# Designing a minibinder against a Ligilactobacillus agilis FeS cluster biogenesis protein

A methionine on one of the target's helices is the most distinctive residue of this site, flanked by aromatic and acidic side chains and bordered by loops. The target was an FeS cluster biogenesis domain-containing protein from Ligilactobacillus agilis, and the binder was a helical miniprotein of 70 residues. All structures and effects on binding described here came from computation, with no experimental measurement.

Target sequence: MYLTVTTEAKEKLAPFADFDLLLDYDDGVGPLSKTGSCTLDGGFRIIAVKPGTYAKDYSETLDSDLGPVRYKDYTDMFMDNNMKLQINPVNKLLKLSGNSSGELTASVAIVDATNN

Starting binder sequence: HLSDQEEKVIKNIFKNAEMRRELEEMRASGKYSEEEVEDFEHELDVRIEPLRKVAAGNPLLRFVFDLVLN

Computed backbone of the complex, before any changes:
Amino acid sequence: MYLTVTTEAKEKLAPFADFDLLLDYDDGVGPLSKTGSCTLDGGFRIIAVKPGTYAKDYSETLDSDLGPVRYKDYTDMFMDNNMKLQINPVNKLLKLSGNSSGELTASVAIVDATNN
Amino acid sequence: HLSDQEEKVIKNIFKNAEMRRELEEMRASGKYSEEEVEDFEHELDVRIEPLRKVAAGNPLLRFVFDLVLN
């Protein structure tokens, strides 16, 4: 699998260049999920963490234009083999798309968890 | 023809079945604490629910899920 990241999307993530990035399918599972949430309509978010943080939970690595991005292994079933992170030119929100599925997440949240 | 998503779901179904066999071996060996066994069992439980939900909407995936995990 590979994640292409446009120049404009890289600029949004530039503050986190020295941190690890997680591609998180928010399914209500994991150390960063909200307690008591039953997630039927999960979506992707980008989470920045201190290097090596949550290595057990985010054990897989996705190659990207930002270097390695970690993810929860079983969430690959919600991903395409070729994905793209870009800015929607109309609403200026960060979006994730895949080559087979089309839009995976219309508004990808960037979560700063570097102080955890 | 299987889609990339269908292939990934089937892979994760068989991974869960493999982890179940590993849990059975952990229990039979007597080498692991109750907490270690419970932690592994919890990991299986959190993985199976997403699989069941995704499989329910696709007849092929439901068949494979039922055959392998039920």
């Amino acid at each position: 699998m590979y994640l292409t990241v446009t120049t404009e999307a890289k600029e949004k993530l530039a503050p986190f260049a020295d941190f690890d990035l997680l591609l998180d399918y928010d399914d209500g599972v994991g150390p960063l999920s909200k307690t008591g949430s039953c997630t039927l309509d999960g979506g992707f978010r980008i989470i920045a963490v201190k290097p090596g943080t949550y290595a057990k939970d985010y054990s897989e690595t996705l190659d990207s234009d930002l270097g390695p991005v970690r993810y929860k292994d079983y969430t690959d079933m919600f991903m395409d083999n070729n994905m793209k992170l870009q800015i929607n030119p109309v609403n200026k929100l960060l979006k994730l798309s895949g080559n087979s599925s089309g839009e995976l997440t219309a508004s990808v949240a960037i979560v700063d968890a570097t102080n955890n | 023809h299987l889609s990339d998503q269908e292939e990934k779901v089937i892979k994760n179904i068989f991974k869960n079945a493999e982890m179940r066999r590993e849990l059975e071996e952990m229990r039979a060996s007597g080498k692991y604490s109750e907490e270690e066994v419970e932690d592994f069992e919890h990991e299986l439980d959190v993985r199976i629910e997403p699989l069941r939900k995704v499989a329910a909407g696709n007849p092929l995936l439901r068949f494979v899920f039922d055959l392998v995990l039920n």

In the starting model, binder helix 1 lay along target Asp76, Met77, Met79 and Asn81, touching them mainly through Lys8 and its neighbours. Binder helix 2 ran past target Val29, Asp73, Tyr74, Met77 and Phe78. Each mutant was made from, and compared with, the best design up to that point, called the baseline. All mutations were in the binder.

## 1. His42Phe, Pro50Leu and Val54Leu

With His42Phe, Pro50Leu and Val54Leu, all in helix 2, the design ranked far better and became the baseline. His42 had made no steady contact with the target, whereas the phenylalanine lay against loop residues Gly28 and Val29. Leu50 kept the proline's contact with target Phe78 and added Tyr74, while Leu54 extended its position's reach from Phe78 to Met77. Binder Asn12, Glu43 and Val46 also gained contacts, with target Met77, Val29 and Asp27 respectively.

Larger hydrophobic side chains probably covered this nonpolar surface more fully, and removing a proline may have steadied the helix. This mutant alone could not apportion the credit.

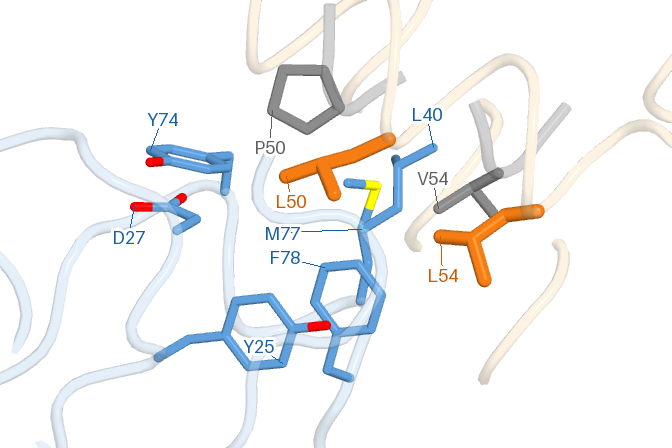
Pro50Leu and Val54Leu beside target Tyr74, Met77 and Phe78, with old side chains in gray, new ones in orange and target residues in blue. In every panel, a dashed line is a polar contact in that particular model; the text counts only contacts that most of the models share.

## 2. Phe42Gln, Glu43Val and Leu54Ser

The combination of Phe42Gln, Glu43Val and Leu54Ser ranked far worse and was dropped. Gln42 had no lasting hold on the target loop, Val43 only grazed target Val29, and the small, polar Ser54 hardly reached target Met77 and Phe78. Binder Asn12 lost Met77 too, although Leu50 picked up target Asp27. Thinner packing at both ends of the helix 2 interface was the likely cause.

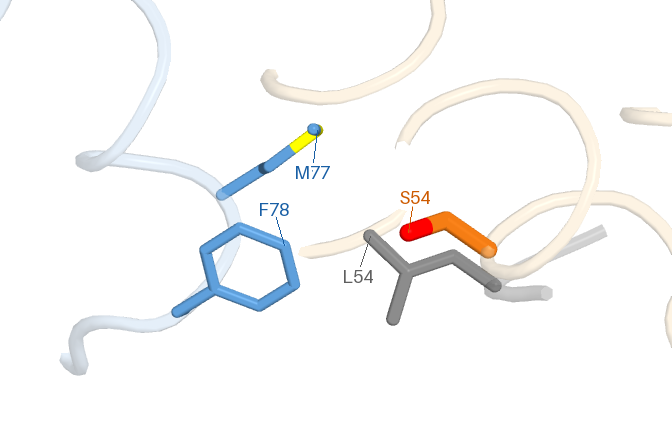
Leu54Ser next to target Met77 and Phe78.

## 3. Glu43Asp

Glu43Asp alone ranked far worse, so the glutamate stayed. Both side chains rested against target Val29, and the aspartate even avoided the glutamate's close approach to the like-charged target Asp73. The contacts did not explain the result. Aspartate is shorter and less favorable in a helix, and either property might have mattered.

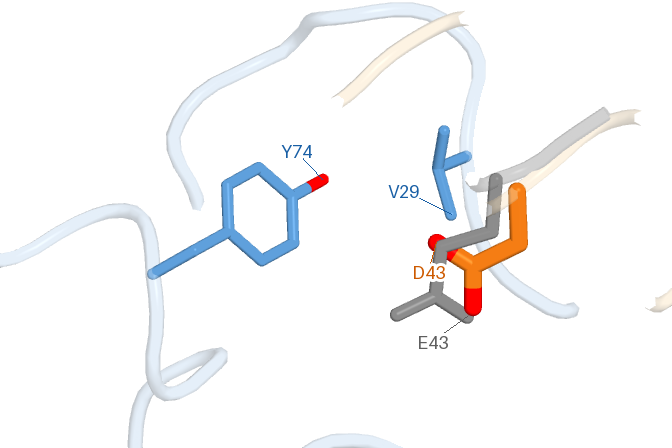
Glu43Asp near target Val29 and Tyr74.

## 4. Asn16Ala

Asn16Ala, in helix 1, ranked better and was carried forward. Neither residue touched the target consistently, so no direct contact accounted for the gain. Alanine favors helices more than asparagine does, and it may have stabilized the stretch just beyond the contacting residues of helix 1.

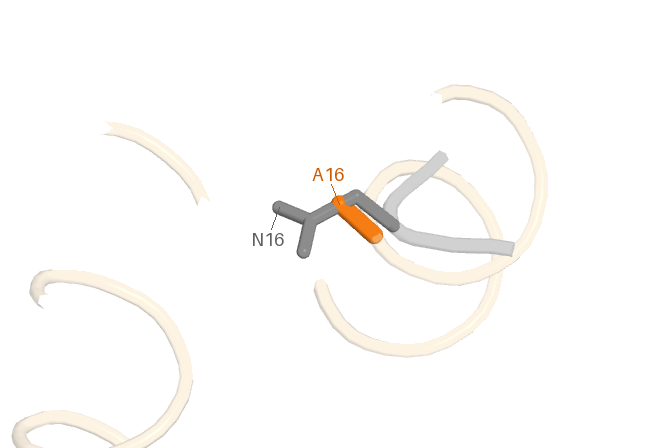
Asn16Ala, with no target residue close enough to be drawn.

## 5. Arg62Lys

The ranking stayed about the same with Arg62Lys, and the baseline kept its arginine. This helix 3 position made no steady target contact in either form. Exchanging one long, positive side chain for another away from the interface presumably changed little.

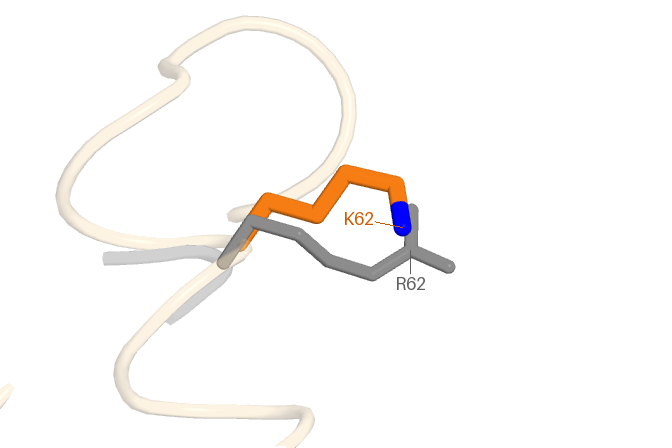
Arg62Lys, with no target residue near enough to appear.

## 6. Lys8Arg, Lys53Glu and Leu54Val

Together, Lys8Arg, Lys53Glu and Leu54Val ranked about level with the baseline and were not adopted. Arg8 reproduced the lysine's packing against target Asp76 and Met77 and its hydrogen bonds to the Met79 backbone and Asn81, while also reaching target Met1. Glu53 still leaned on target Leu40 despite the reversed charge.

Val54 kept target Phe78 but gave up Met77, as did binder Asn12, while Leu50 gained target Asp27. Arginine at 8 and valine at 54 both seemed tolerable, though gains and losses could have cancelled.

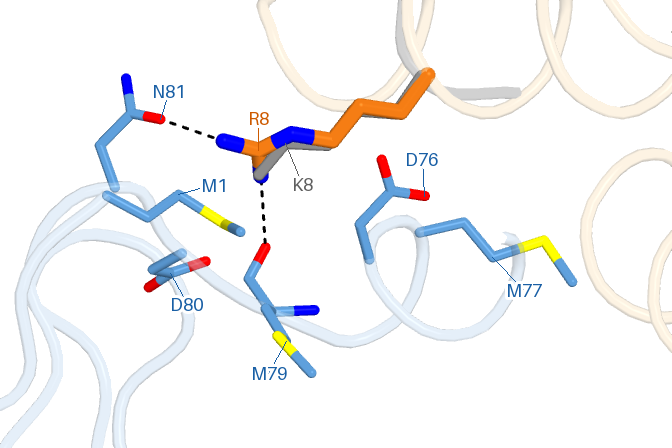
Lys8Arg among target Met1, Asp76, Met77, Met79 and Asn81.

## 7. Glu34Ala, Glu49Arg and Lys53Met

A mutant carrying Glu34Ala, Glu49Arg and Lys53Met ranked about the same, leaving the baseline in place. Position 34 had no steady target contact before or after. Glu49 had packed against target Leu40, whereas Arg49 merely brushed Leu40 and Cys38. Met53 retained the lysine's contact with Leu40 and added target Phe78. Either this edge of the interface was permissive, or the extra hydrophobic contact at 53 offset the looser one at 49.

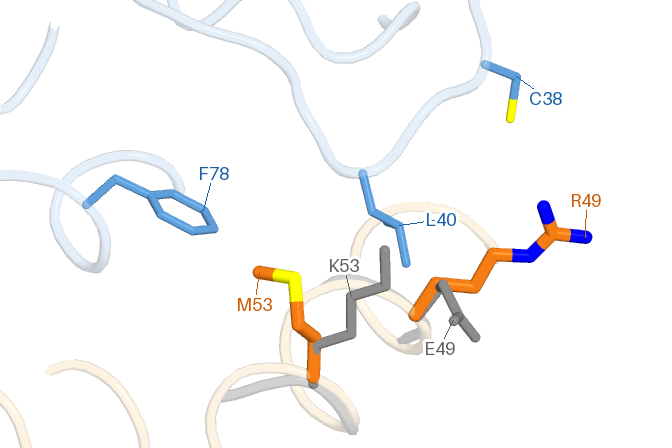
Lys53Met and Glu49Arg beside target Cys38, Leu40 and Phe78.

## 8. Lys8Met, Glu43Arg and Glu49Arg

Lys8Met, Glu43Arg and Glu49Arg gave a design that ranked far worse and was set aside. Met8 still lay against target Asp76 and Met77, but without the lysine's amino group it lost the hydrogen bonds to Met79 and Asn81. Arg43 kept target Val29 and formed a salt bridge with target Asp57, while coming close to the positive target Lys56. Binder Asp39 paired with that lysine, Leu50 gained target Asp27, and Arg49 again only skimmed Cys38 and Leu40.

The new salt bridges were evidently not enough. Since Glu49Arg had appeared in the neutral mutant 7, suspicion fell mainly on positions 8 and 43.

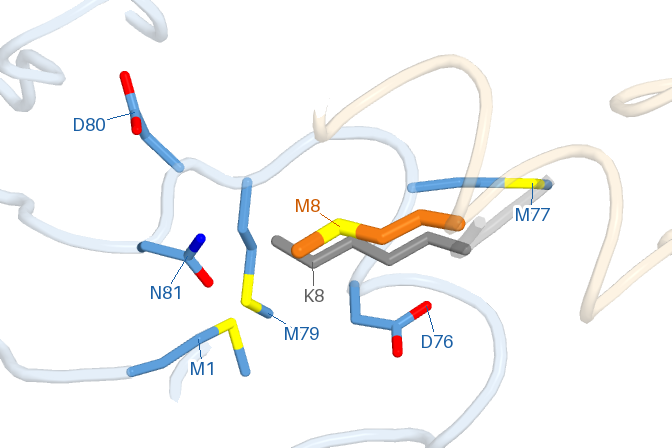
Lys8Met facing target Asp76, Met77, Met79 and Asn81.

## 9. Gln5Met, Arg47Tyr and Glu49Val

The mutant with Gln5Met, Arg47Tyr and Glu49Val ranked far worse and was discarded. It could not be placed on the target with confidence, so its contacts were unknown. In the baseline, Gln5 hydrogen-bonded to the backbone of target Met77, Arg47 formed a salt bridge with target Asp73 while resting on Tyr74, and Glu49 touched target Leu40. Methionine could not have supplied that hydrogen bond, nor tyrosine the charge, and either loss may have contributed.

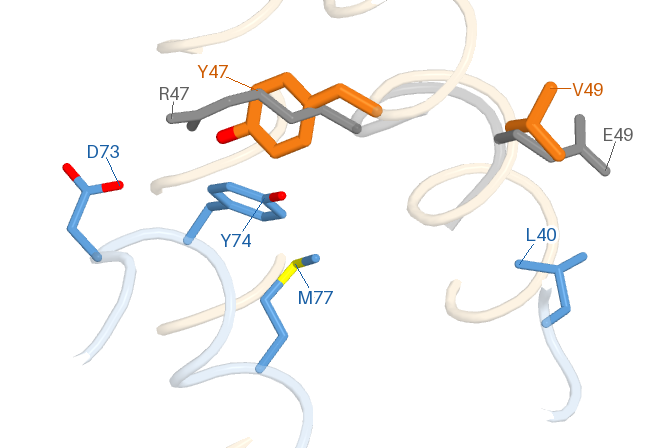
Arg47Tyr and Glu49Val with target Leu40, Asp73, Tyr74 and Met77.

## 10. Lys8Ser, Phe42Glu and Arg47Met

Introducing Lys8Ser, Phe42Glu and Arg47Met made the design rank far worse, and none was kept. No reliable binding pose emerged. Serine was probably too short for Lys8's hydrogen bonds, and methionine lacked the charge that paired Arg47 with target Asp73. Glutamate put a charge where Phe42 had covered target Gly28, Val29 and, in this baseline's model, Gly36. The three effects could not be separated.

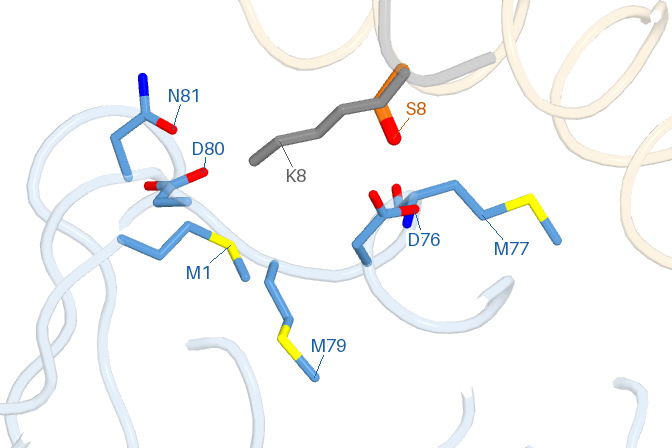
Lys8Ser near target Asp76, Met77, Met79 and Asn81.

## 11. Glu7Gln, Arg21Ile and Leu51Ile

Glu7Gln, Arg21Ile and Leu51Ile produced a design that ranked better and took over as the baseline. Positions 7 and 21, both in helix 1, had no steady target contact in either design, and Ile51 packed against target Met77 as the leucine had. The contacts therefore offered no explanation. The branched isoleucine may have fitted the methionine more snugly, or the helix 1 mutations may have acted through the binder's fold or surface charge.

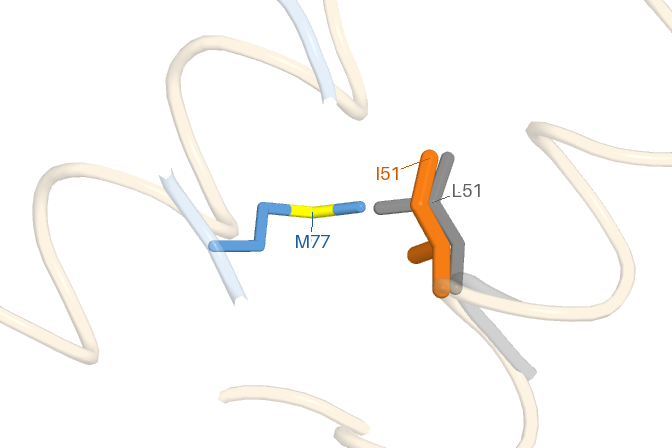
Leu51Ile beside target Met77.

## 12. Ile51Lys, Lys53Leu and Leu54Phe

With Ile51Lys, Lys53Leu and Leu54Phe, the design ranked far worse and was abandoned. Lys51 still touched target Met77, and Phe54 still touched Met77 and Phe78, but Leu53 let go of target Leu40. Binder Glu49 and Leu50 also lost Leu40, and Leu50 lost target Tyr25. Lys8 gained a hydrogen bond to the target Asp76 backbone.

A charge beside the methionine, or a bulky ring at 54, may have shifted helix 2 away from Leu40. Contacts that survived at the mutated positions did not mean that their neighbours were undisturbed.

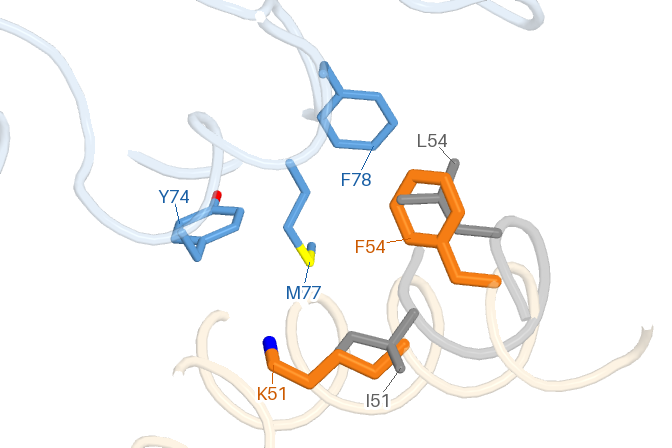
Leu54Phe and Ile51Lys against target Tyr74, Met77 and Phe78.

## 13. Asn12His

Asn12His ranked about the same and was not retained. Histidine preserved the asparagine's packing on target Tyr74 and Met77 and its hydrogen bond to Asp76. It also packed against target Asp73 and hydrogen-bonded to that residue's backbone, while binder Lys8 gained a bond to the Asp76 backbone. Either polar side chain appeared adequate, and the extra contacts brought no clear predicted benefit.

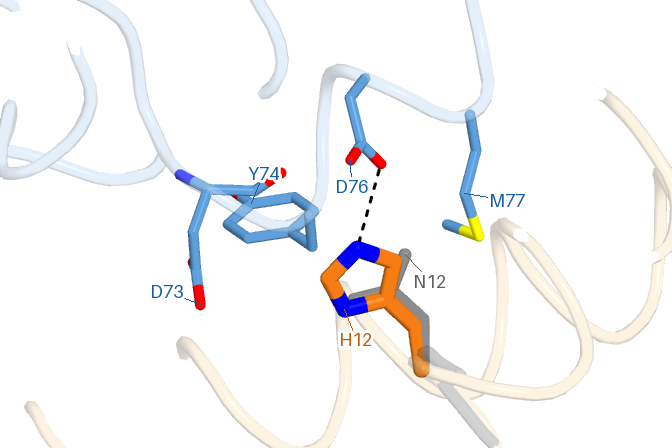
Asn12His among target Asp73, Tyr74, Asp76 and Met77.

## 14. Asn12Val, Phe42Ala and Glu43Gln

The set of Asn12Val, Phe42Ala and Glu43Gln ranked far worse, so the baseline stood. The mutant's position on the target was too uncertain for contacts to be read. Valine could not have made Asn12's hydrogen bond to target Asp76, and alanine removed the ring that had covered target Gly28 and Val29. Glutamine kept the length of Glu43, which had touched Val29, but removed its charge. Any of these might have been responsible.

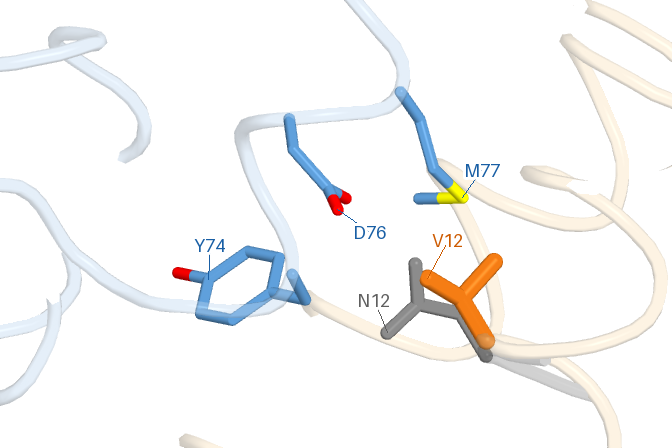
Asn12Val laid onto the earlier design's pose, with target Tyr74, Asp76 and Met77.

## 15. Asn12Leu, Val46Leu and Ile51Arg

Combining Asn12Leu, Val46Leu and Ile51Arg also ranked far worse, and the mutant was dropped. It yielded no trustworthy pose. Leucine at 12 had no polar group for target Asp76, leucine at 46 added bulk where valine had met target Asp27 and Val29, and arginine at 51 brought a charge toward target Met77. The result echoed mutants 12 and 14, suggesting that 12 should stay polar and 51 nonpolar, although neither point was isolated.

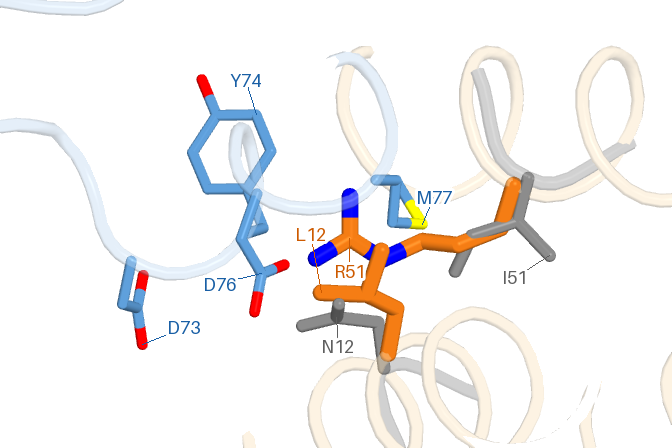
Asn12Leu and Ile51Arg laid onto the earlier design's pose, near target Asp73, Tyr74, Asp76 and Met77.

## 16. Val46Ala

On its own, Val46Ala ranked far worse, and valine was kept. Val46 had packed against target Asp27 and Val29, whereas alanine made only glancing contact with Val29 and Cys38. Binder Phe42 and Glu43 lost their hold on the same loop, and Glu43 came near the like-charged target Asp57. Leu54 gained target Leu40. The valine apparently helped seat the whole neighbouring stretch of helix 2 against the loop.

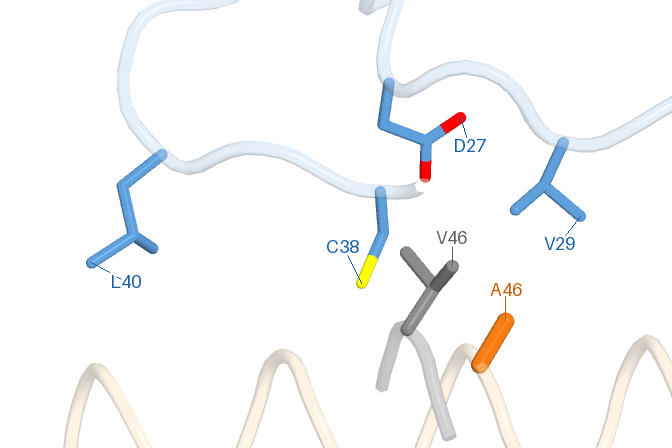
Val46Ala beside target Asp27, Val29, Cys38 and Leu40.

## 17. Arg47Trp

Arg47Trp ranked far worse and was not carried forward. Tryptophan kept the packing against target Tyr74 but could not form the salt bridge with target Asp73, which paired with binder Lys15 instead. Phe42 lost target Gly28 and Val29, and Val46 lost target Asp27. Arginine probably suited this spot because its long stem could lie on the tyrosine while its charged tip met the aspartate. That reading also fitted mutants 9 and 10, which had neutral residues here.

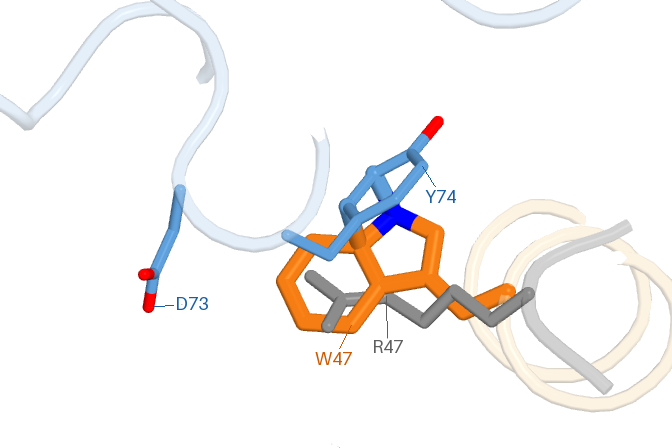
Arg47Trp next to target Asp73 and Tyr74.

## 18. Leu50Pro

Restoring the starting residue with Leu50Pro ranked far worse, so the leucine remained. In this baseline, Leu50 touched target Tyr25, Leu40, Tyr74 and Phe78. Proline kept Tyr74 and Phe78 but exchanged Tyr25 and Leu40 for Cys38 and Met77. Binder Val46 gained Tyr74, while Phe42 and Glu43 came away from the Val29 loop.

Proline offered less reach and may have distorted helix 2. This reversal suggested that Pro50Leu had supplied an important part of the gain in mutant 1.

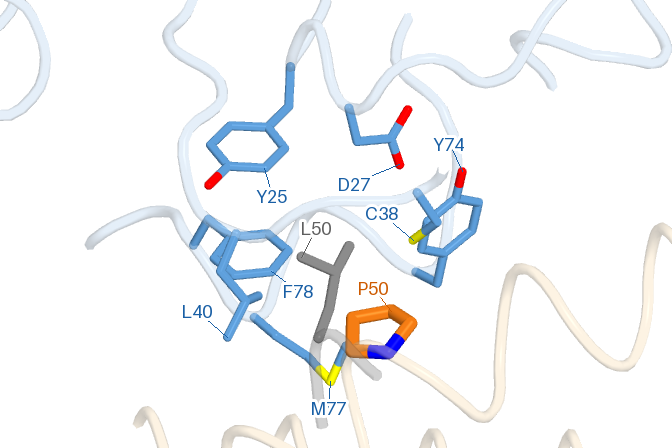
Leu50Pro among target Tyr25, Cys38, Leu40, Tyr74, Met77 and Phe78.

## The resulting design

The best design overall was mutant 11, which carried Glu7Gln, Asn16Ala, Arg21Ile, His42Phe, Pro50Leu, Leu51Ile and Val54Leu. It ranked far better than the starting binder, and its interface was predicted with confidence.

Final binder sequence: HLSDQEQKVIKNIFKAAEMRIELEEMRASGKYSEEEVEDFEFELDVRIELIRKLAAGNPLLRFVFDLVLN

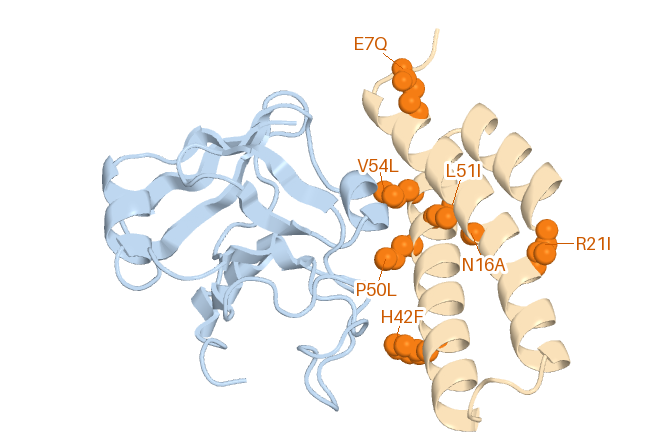
The whole final complex, with the target in pale blue, the binder in pale orange and side chains that differ from the start as orange spheres.

## What this target wants from a binder

The predictions favored a hydrophobic face on helix 2. Leu50 lay among target Tyr25, Leu40, Tyr74 and Phe78, with Ile51 and Leu54 against Met77, and Val46 and Phe42 covered the Val29 loop. Arg47 supplied a positive charge for target Asp73. Single mutations supported Glu43, Val46, Arg47 and Leu50 most directly, although the reason for the glutamate remained unclear.

On helix 1, the models favored a long, positive hydrogen-bond donor at 8, lysine or arginine, for target Met79 and Asn81, and a polar residue at 12, asparagine or histidine, for Asp76. Binder Asp4, Gln5 and Lys11 added polar contacts, and Val9 packed on Met77. Alanine was preferred to asparagine at 16, away from the interface, while positions 34, 49, 53 and 62 showed some latitude.

The predictions argued against proline at 50, alanine at 46, aspartate at 43 and tryptophan at 47. On evidence from combined mutations only, they also discouraged removing the ring at 42, losing the hydrogen bonds at 8 or 12, placing a positive charge at 51, and using serine or phenylalanine at 54.